Our target was a GCN5 family acetyltransferase from Paenibacillus. The site was a broad surface of helices, strands and loops, mixing aromatic and aliphatic patches with charged side chains.

Here is the target: MSQKIIIREAENNDRDAIAEVILDAYHQYSEIMPEPLWLAYRKSLLESVHGDAPIMRIIAEIDKKIIGSALLFSSSETAYGKPELGIHSPILRLLAVSPSARGLGVATHLIHEAARRSRELGATTLNLHTSEMMASAIKLYYRLGFKRAYETDLMNGETLVQGFQLDLLTSVRTTAG

And here is the starting design, a 63-residue minibinder of three helices: MSELLEFVVELLRAFREAEREYERNGGKLFFAALDIESGFEEIGSPSDEEFREAYRRAKEILK

Here is the predicted structure of the unmutated complex.
């Protein structure tokens, strides 16, 4: 049986399924995440999935089952509660892939769709952030064509949270390297 | 150190820092600091047993 990944924008009746996928993806980590952090993440996740802050929810399906998602926000205010960061272009957050669907490139497909949808909205960049400590995630973003956006860096305590941007004005597909 | 072990060490360091800053920063920023699915996309998908073993070893490294 071939595995077809279908990427689409979520409808309102998909939101419960999105929440379920994200909770399942992160339940695997709840055993190693401090409980207060997990409870805070779970609450924040549910607020984002069900609330009005995202401008778009992108989902991945295999065999008509939602197995992945990503959320787009329009600004650093709606994404992070930090209007002073001054980002007014799409920001990708809350990427999740069902454990059963990992290893199939779903996260890459979701990031590519986020870029395509952002360009359709008239944006010139797609933005994301991650801690400088997350070397593996950073390696992926460089491979997908993101570049450092130093002007969007911020401090979370002593940790540098690095900003990354994908230039949406080029016609080339994102490739490794 | 294996890519999985390195990734779990990354996660534990990030979790420690996120926990320290969560109460000061209102919650949302520490999730911007955590990017677990992109890490798995880059290094590959471990089994639950592989992940738990890496976690056990990462805890010893970070003692």
């Amino acid at each position: 049986m071939s595995q077809k990944i279908i990427i689409r924008e979520a409808e309102n009746n998909d939101r419960d399924a999105i929440a379920e996928v994200i909770l399942d993806a992160y339940h695997q980590y709840s055993e190693i995440m401090p409980e207060p952090l997990w409870l805070a993440y779970r609450k924040s996740l549910l607020e984002s999935v069900h609330g009005d802050a995202p401008i778009m929810r992108i989902i991945a399906e295999i065999d008509k089952k939602i197995i992945g998602s990503a959320l787009l926000f329009s600004s650093s205010e709606t994404a992070y509660g930090k209007p002073e960061l001054g980002i007014h272009s799409p920001i990708l957050r809350l990427l999740a892939v069902s454990p059963s669907a990992r290893g199939l490139g779903v996260a890459t497909h979701l990031i590519h769709e986020a870029a395509r949808r952002s360009r359709e909205l008239g944006a010139t960049t797609l933005n994301l952030h991650t801690s400088e400590m997350m070397a593996s995630a950073i390696k992926l973003y460089y491979r997908l064509g993101f570049k450092r956006a130093y002007e969007t860096d911020l401090m979370n305590g002593e940790t540098l949270v690095q900003g990354f941007q994908l230039d949406l004005l080029t016609s080339v597909r994102t490739t490794a390297g | 150190m294996s890519e999985l072990l390195e990734f779990v060490v990354e996660l534990l360091r990030a979790f420690r820092e996120a926990e320290r800053e969560y109460e000061r920063n209102g919650g949302k920023l520490f999730f911007a600091a955590l990017d677990i699915e992109s890490g798995f996309e880059e290094i590959g998908s471990p089994s639950d047993e592989e992940f738990r073993e890496a976690y056990r070893r990462a805890k010893e490294i970070l003692k």

Every structure and binding outcome here was computed, and none was measured. Each mutant was compared with the parent, meaning the best design up to that point.

## L12K+S45Q

L12K+S45Q in the binder was expected to lower affinity. Binder Leu12, in helix 1, had only grazed target Ile32, and lysine found no steady partner. Loop residue 45 lay against target Arg102 either way. Further off, binder Ala33 lost its backbone hydrogen bond to target Ser131, which may have mattered.

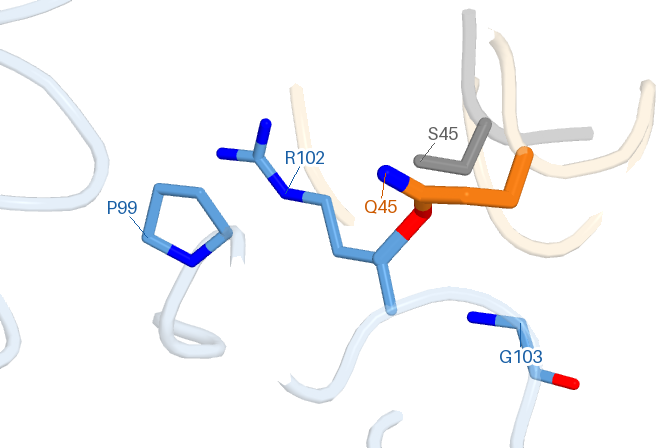
S45Q near target Pro99 and Arg102, with the old side chain gray, the new one orange and target residues blue. Each close-up shows one of several predicted models, with close polar atoms joined by dashes; only those that persist from model to model count as bonds in the text.

## Y22L+A33F

Y22L+A33F yielded a tighter predicted binder. In the loop after helix 1, binder Phe33 kept the backbone bond to target Ser131 and added packing against Tyr80, His129, Thr130, Leu154 and Val161. The ring plausibly filled space that alanine left empty. Binder Leu22, in helix 1, also reached target Pro36 while retaining Ala40, so either mutation could have contributed. This became the parent.

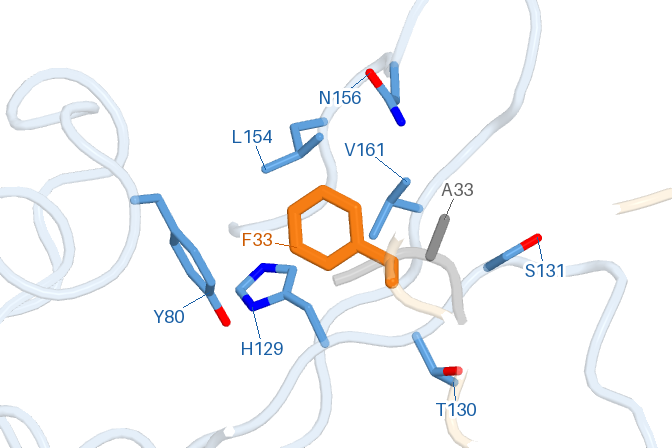
A33F among target Tyr80, His129, Thr130, Leu154 and Val161.

## E10N+L34K

The E10N+L34K mutant seemed, in the model, to bind about as strongly as the parent. Binder residue 10, in helix 1, exchanged a hydrogen bond to the backbone of target Ala135 for contact with Met133. Loop residue 34 left target Met134 and made a backbone bond to Tyr29. The pose shifted, and the parent stayed.

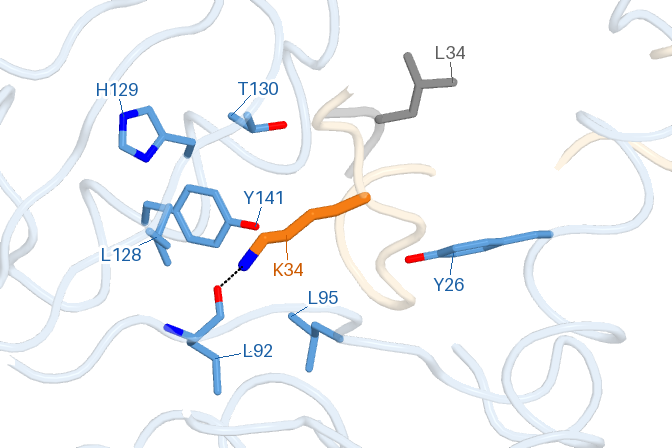
L34K near target Tyr26, Leu95 and Tyr141.

## E10N+E17Q

E10N+E17Q seemed to do nothing to predicted binding. In helix 1, binder Gln17 removed a negative charge near target Glu158 and hydrogen-bonded to Thr159, while binder Asn10 lost the bond to target Ala135. The effects may have cancelled, or both may have been small. Neither mutation was kept.

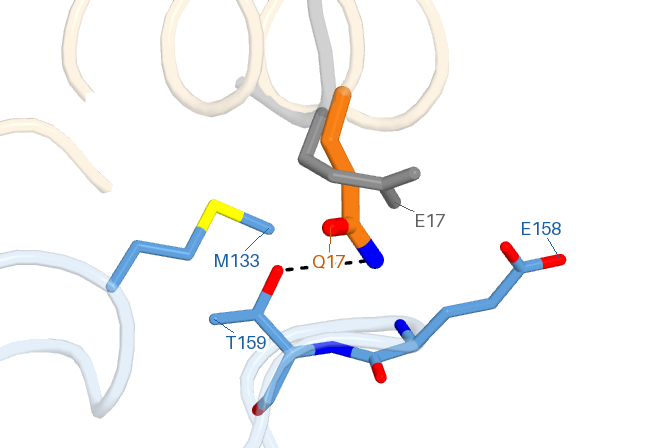
E17Q beside target Met133, Glu158 and Thr159.

## F40M

Following F40M, the binder was predicted to hold the target more tightly. This helix 2 position touched target Tyr29 and Arg102 before and after. Flexible methionine may have let its neighbors settle, since binder Phe31 and Leu34 gained contacts with target Tyr41. This became the parent.

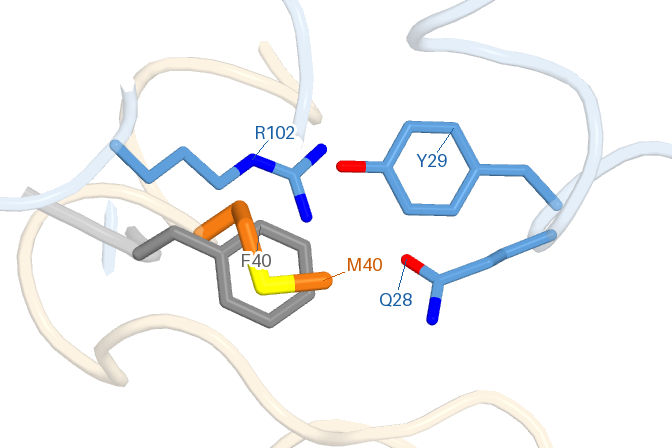
F40M beside target Gln28, Tyr29 and Arg102.

## I36P+S38A

The computed call for I36P+S38A was a gain. Binder Pro36 retained the packing on target Tyr26 and Tyr29, and binder Ala38 stayed against target Ala137 and Tyr141 despite losing serine's hydrogen bond. Proline suits a helix's first turn and alanine favors helices, so the pair may have steadied helix 2. Both were carried forward.

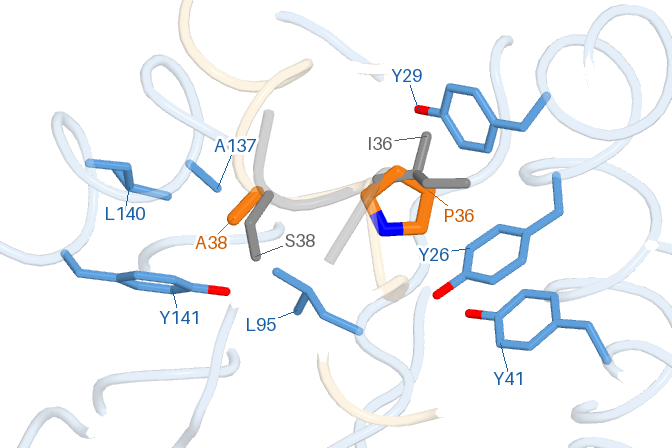
I36P+S38A among target Tyr26, Tyr29, Ala137 and Tyr141.

## D35R+E41K

D35R+E41K was expected to lower affinity sharply. Binder Asp35, just before helix 2, had formed a salt bridge with target Arg93 and hydrogen bonds to Tyr41 and the Leu94 backbone. Binder Glu41, within that helix, had bonded to target Thr108. Reversing both charges removed these interactions and shifted the pose, and arginine's new bonds to target His129 and Tyr141 apparently could not compensate.

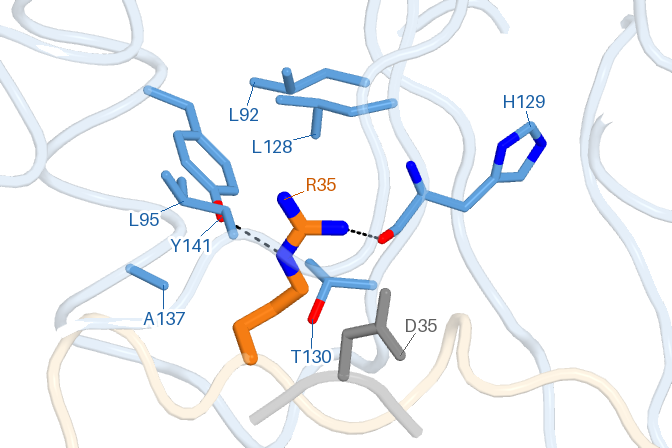
D35R near target His129, Thr130 and Tyr141.

## E37P+S45F

E37P+S45F yielded a much looser predicted binder. Binder Glu37, in helix 2, had paired with target Arg102 and hydrogen-bonded to Tyr29. Proline could do neither, and rested against target Ala25 and Tyr26. Binder Phe45 still touched target Arg102 but lost serine's bond to the Pro99 backbone.

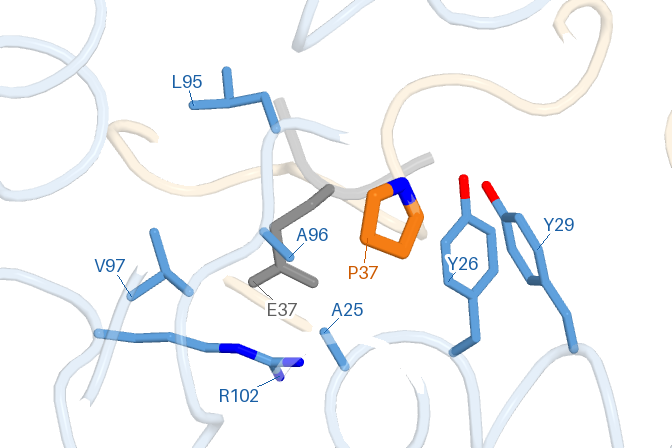
E37P among target Ala25, Tyr26, Tyr29 and Arg102.

## F30R+E41I

The F30R+E41I mutant seemed to bind far less strongly in the prediction, and it could not be placed with confidence. In the parent, loop residue Phe30 had covered target Tyr80, Lys82, Leu154 and Val161. Arginine would bring charge to that largely hydrophobic patch, and isoleucine could not reproduce binder Glu41's bonds to target Thr108, though neither explanation could be checked.

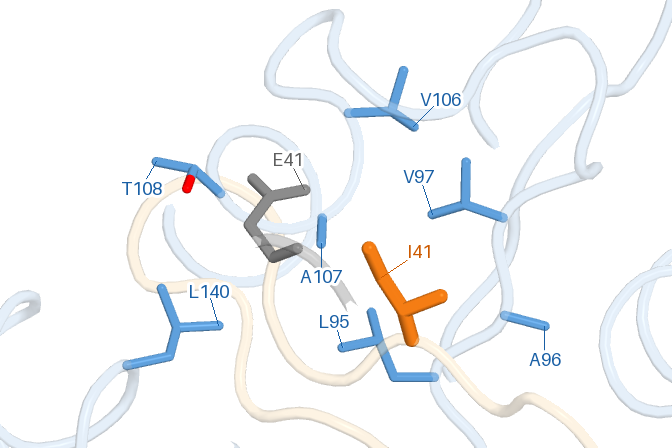
E41I, laid onto the parent's pose, near target Ala107, Thr108 and Leu140.

## A14D+P36M

A14D+P36M seemed to hurt predicted binding badly, although both positions gained contacts. In helix 1, binder Asp14 bonded to target Ser131 but put a charge against Met133 and Met134. Binder Met36 spread onto target Met33 and Tyr41. Burying a carboxylate or losing proline's rigidity could have outweighed these additions.

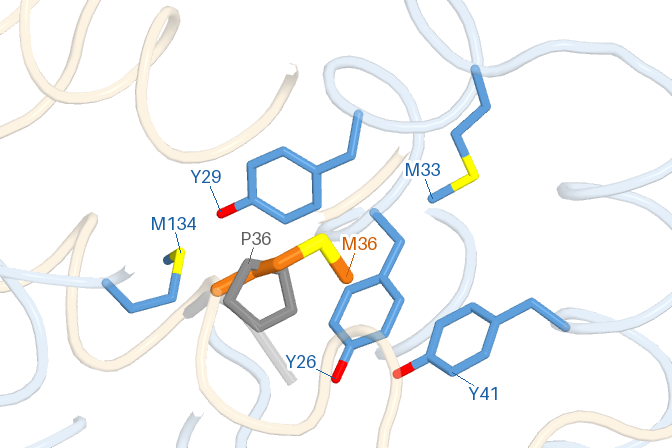
P36M among target Tyr26, Tyr29, Met33 and Tyr41.

## A14Y+E37I

Following A14Y+E37I, the binder was predicted to bind far less tightly. Binder Tyr14 extended from target Met133 to Thr159, while binder Ile37 offered only packing where glutamate had bonded to target Tyr29 and Arg102. Binder Glu10 also lost its bonds to target Ser136, perhaps because helix 1 was displaced.

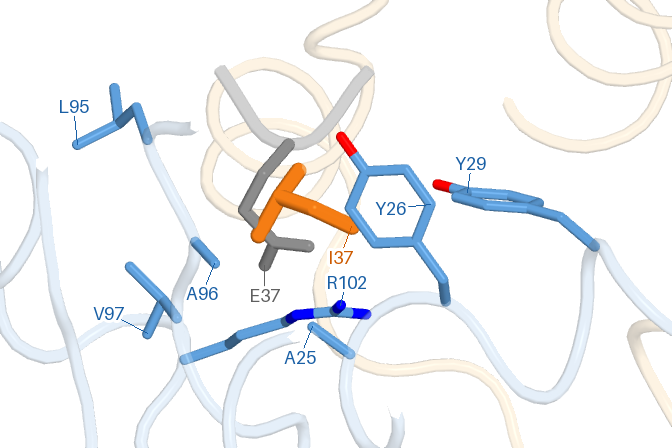
E37I beside target Tyr29, Ala96, Val97 and Arg102.

## M40Q+E42D

The computed call for M40Q+E42D was a large loss. Binder Gln40 hydrogen-bonded to target Tyr29 but gave up methionine's packing on Tyr29 and Arg102. Binder Asp42, also in helix 2, kept the salt bridge to target Arg143. Lost packing was one possible cause, and aspartate's poor helix propensity another.

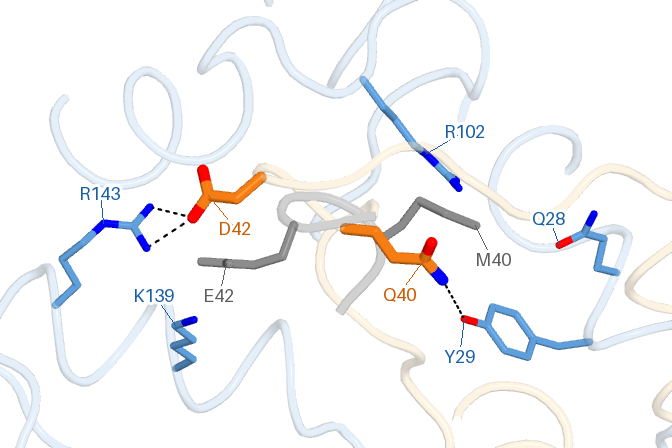
M40Q+E42D near target Tyr29, Arg102 and Arg143.

## F15L+E42N

F15L+E42N was expected to lower affinity greatly. In helix 1, binder Phe15 had spanned target Tyr29, Ile32, Met33 and Leu37, whereas leucine reached only Ile32 and Met33. Binder Asn42 reduced the salt bridge with target Arg143 to a hydrogen bond. The pose shifted, and either mutation could have been responsible.

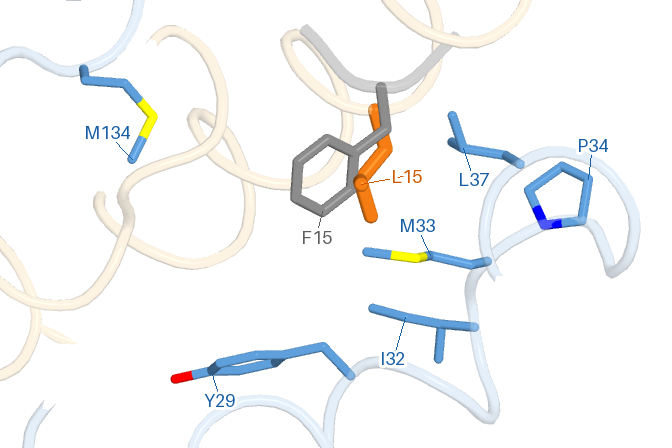
F15L against target Tyr29, Ile32, Met33 and Leu37.

## F30E+P36H

F30E+P36H yielded a far looser binder in the model. Binder Glu30 left the patch around target Tyr80 and Leu154 and touched only Asn156, while binder His36 kept proline's partners, target Tyr26 and Tyr29. Both charges had now fared poorly at position 30, suggesting a need for hydrophobic bulk, although each came with a second mutation.

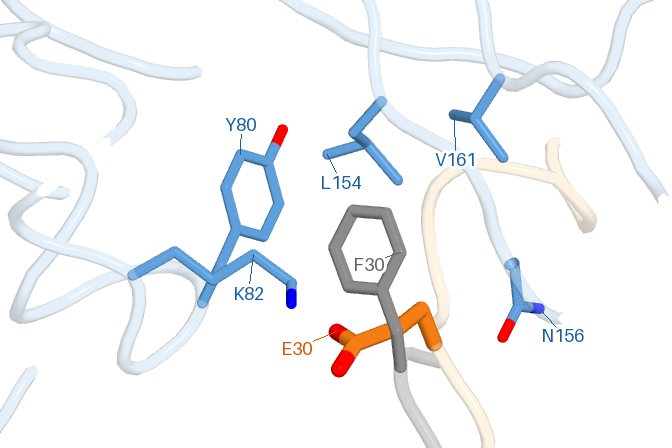
F30E near target Tyr80, Lys82, Leu154 and Asn156.

## D48S

The D48S mutant seemed, by prediction, to bind less strongly than the parent. Binder Asp48, in helix 3, had hydrogen-bonded to target Gln28, which serine hardly reached. Even this peripheral bond apparently contributed.

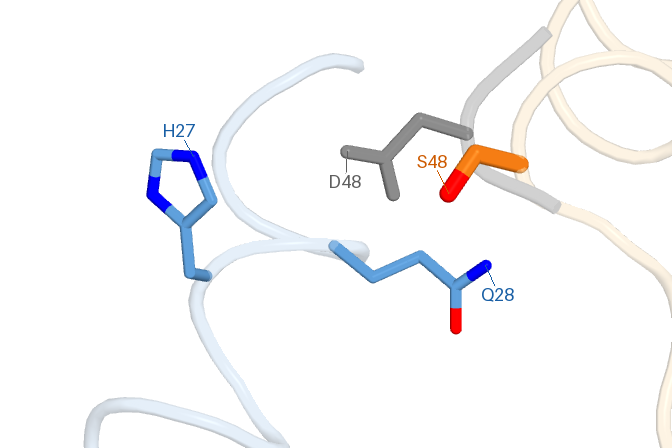
D48S beside target His27 and Gln28.

## V8M+F33T

V8M+F33T seemed to hurt predicted binding. Binder residue 8, in helix 1, only brushed target Ile32 either way. Binder Thr33 made backbone bonds to target Thr130 and Ser131, but binder Phe30 lost contact with target Tyr80 and Leu154. The ring at 33 may therefore have helped organize the loop.

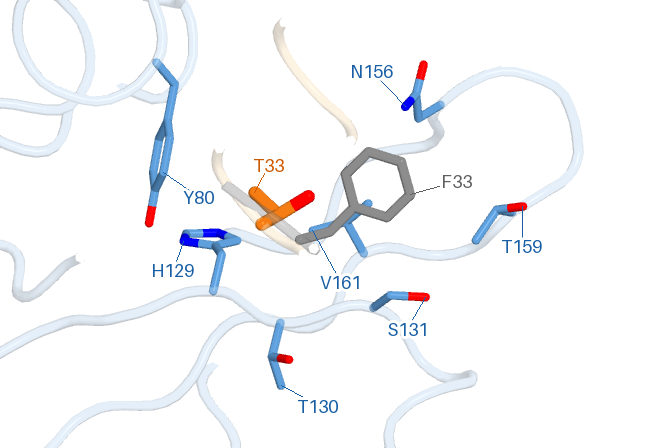
F33T among target Tyr80, Thr130, Ser131 and Val161.

## F31Y+G44V

Following F31Y+G44V, the binder was predicted to bind much less tightly. Binder Tyr31 kept phenylalanine's partners, target Ala40, Tyr41 and Ser44, and binder Val44 lost only a glancing touch on target Arg102. These local contacts did not explain so large a drop. Valine may have strained the loop after helix 2, or the new hydroxyl may have fitted poorly.

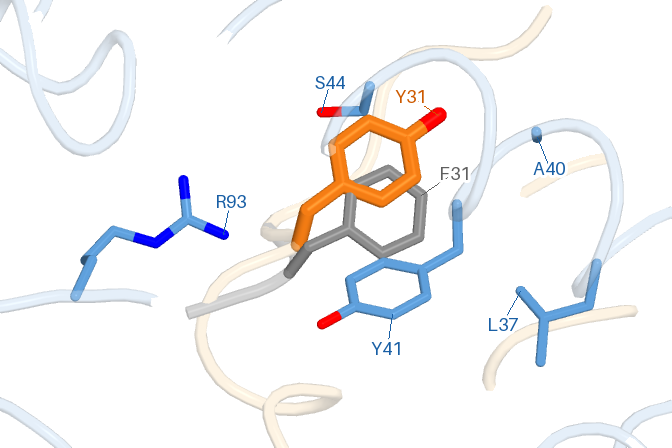
F31Y beside target Ala40, Tyr41 and Ser44.

## E37M

The computed call for E37M was a large loss. Binder Met37 still packed on target Leu95 and Ala96, but lost the Arg102 salt bridge and the Tyr29 hydrogen bond. This single mutation agreed with the proline and isoleucine mutants: nonpolar packing apparently could not replace the carboxylate.

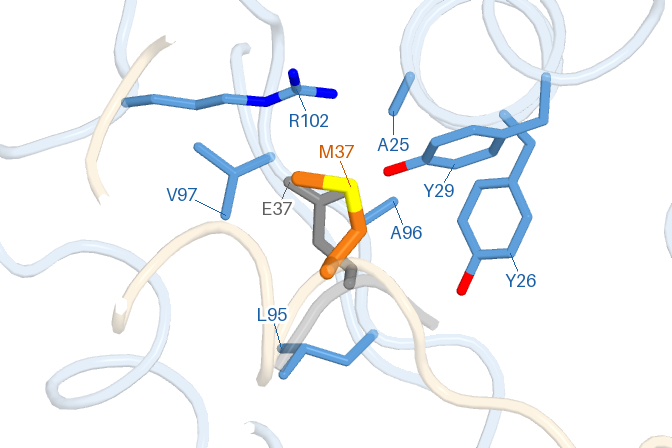
E37M among target Tyr29, Leu95, Ala96 and Arg102.

## What the target wanted

The best design carried Y22L+A33F+I36P+S38A+F40M and was predicted to bind far better than the start, with a confidently modelled interface.

Here is its sequence: MSELLEFVVELLRAFREAERELERNGGKLFFAFLDPEAGMEEIGSPSDEEFREAYRRAKEILK

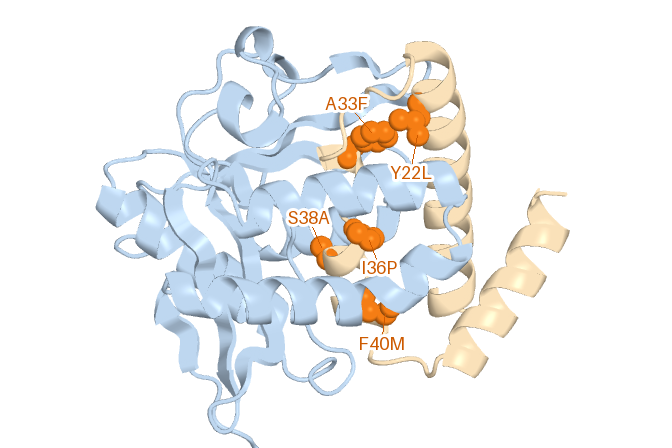
The final complex, with the target pale blue, the binder pale orange and side chains that differ from the start as orange spheres.

The predictions favored acidic side chains in and around the binder's helix 2. The clearest case was Glu37, facing target Arg102 and Tyr29, with support from Asp48 facing target Gln28. Paired mutations also pointed to Asp35 against target Arg93, Glu41 against target Thr108 and Glu42 against target Arg143.

Around those anchors, the predictions favored hydrophobic packing: binder Phe15 on the target's Tyr29 to Leu37 stretch, Phe30 and Phe33 near target Val161, and flexible Met40 against target Tyr29 and Arg102. Compact Ala14, Pro36 and Ala38 belonged to the best design too, although none was tested alone.

The models argued against stripping or reversing those acidic charges, putting charge on the hydrophobic patches, shrinking the aromatic rings, or enlarging the small loop residues at binder positions 44 and 45. Most of those warnings came from paired mutations, so they were less certain than the case for glutamate at 37.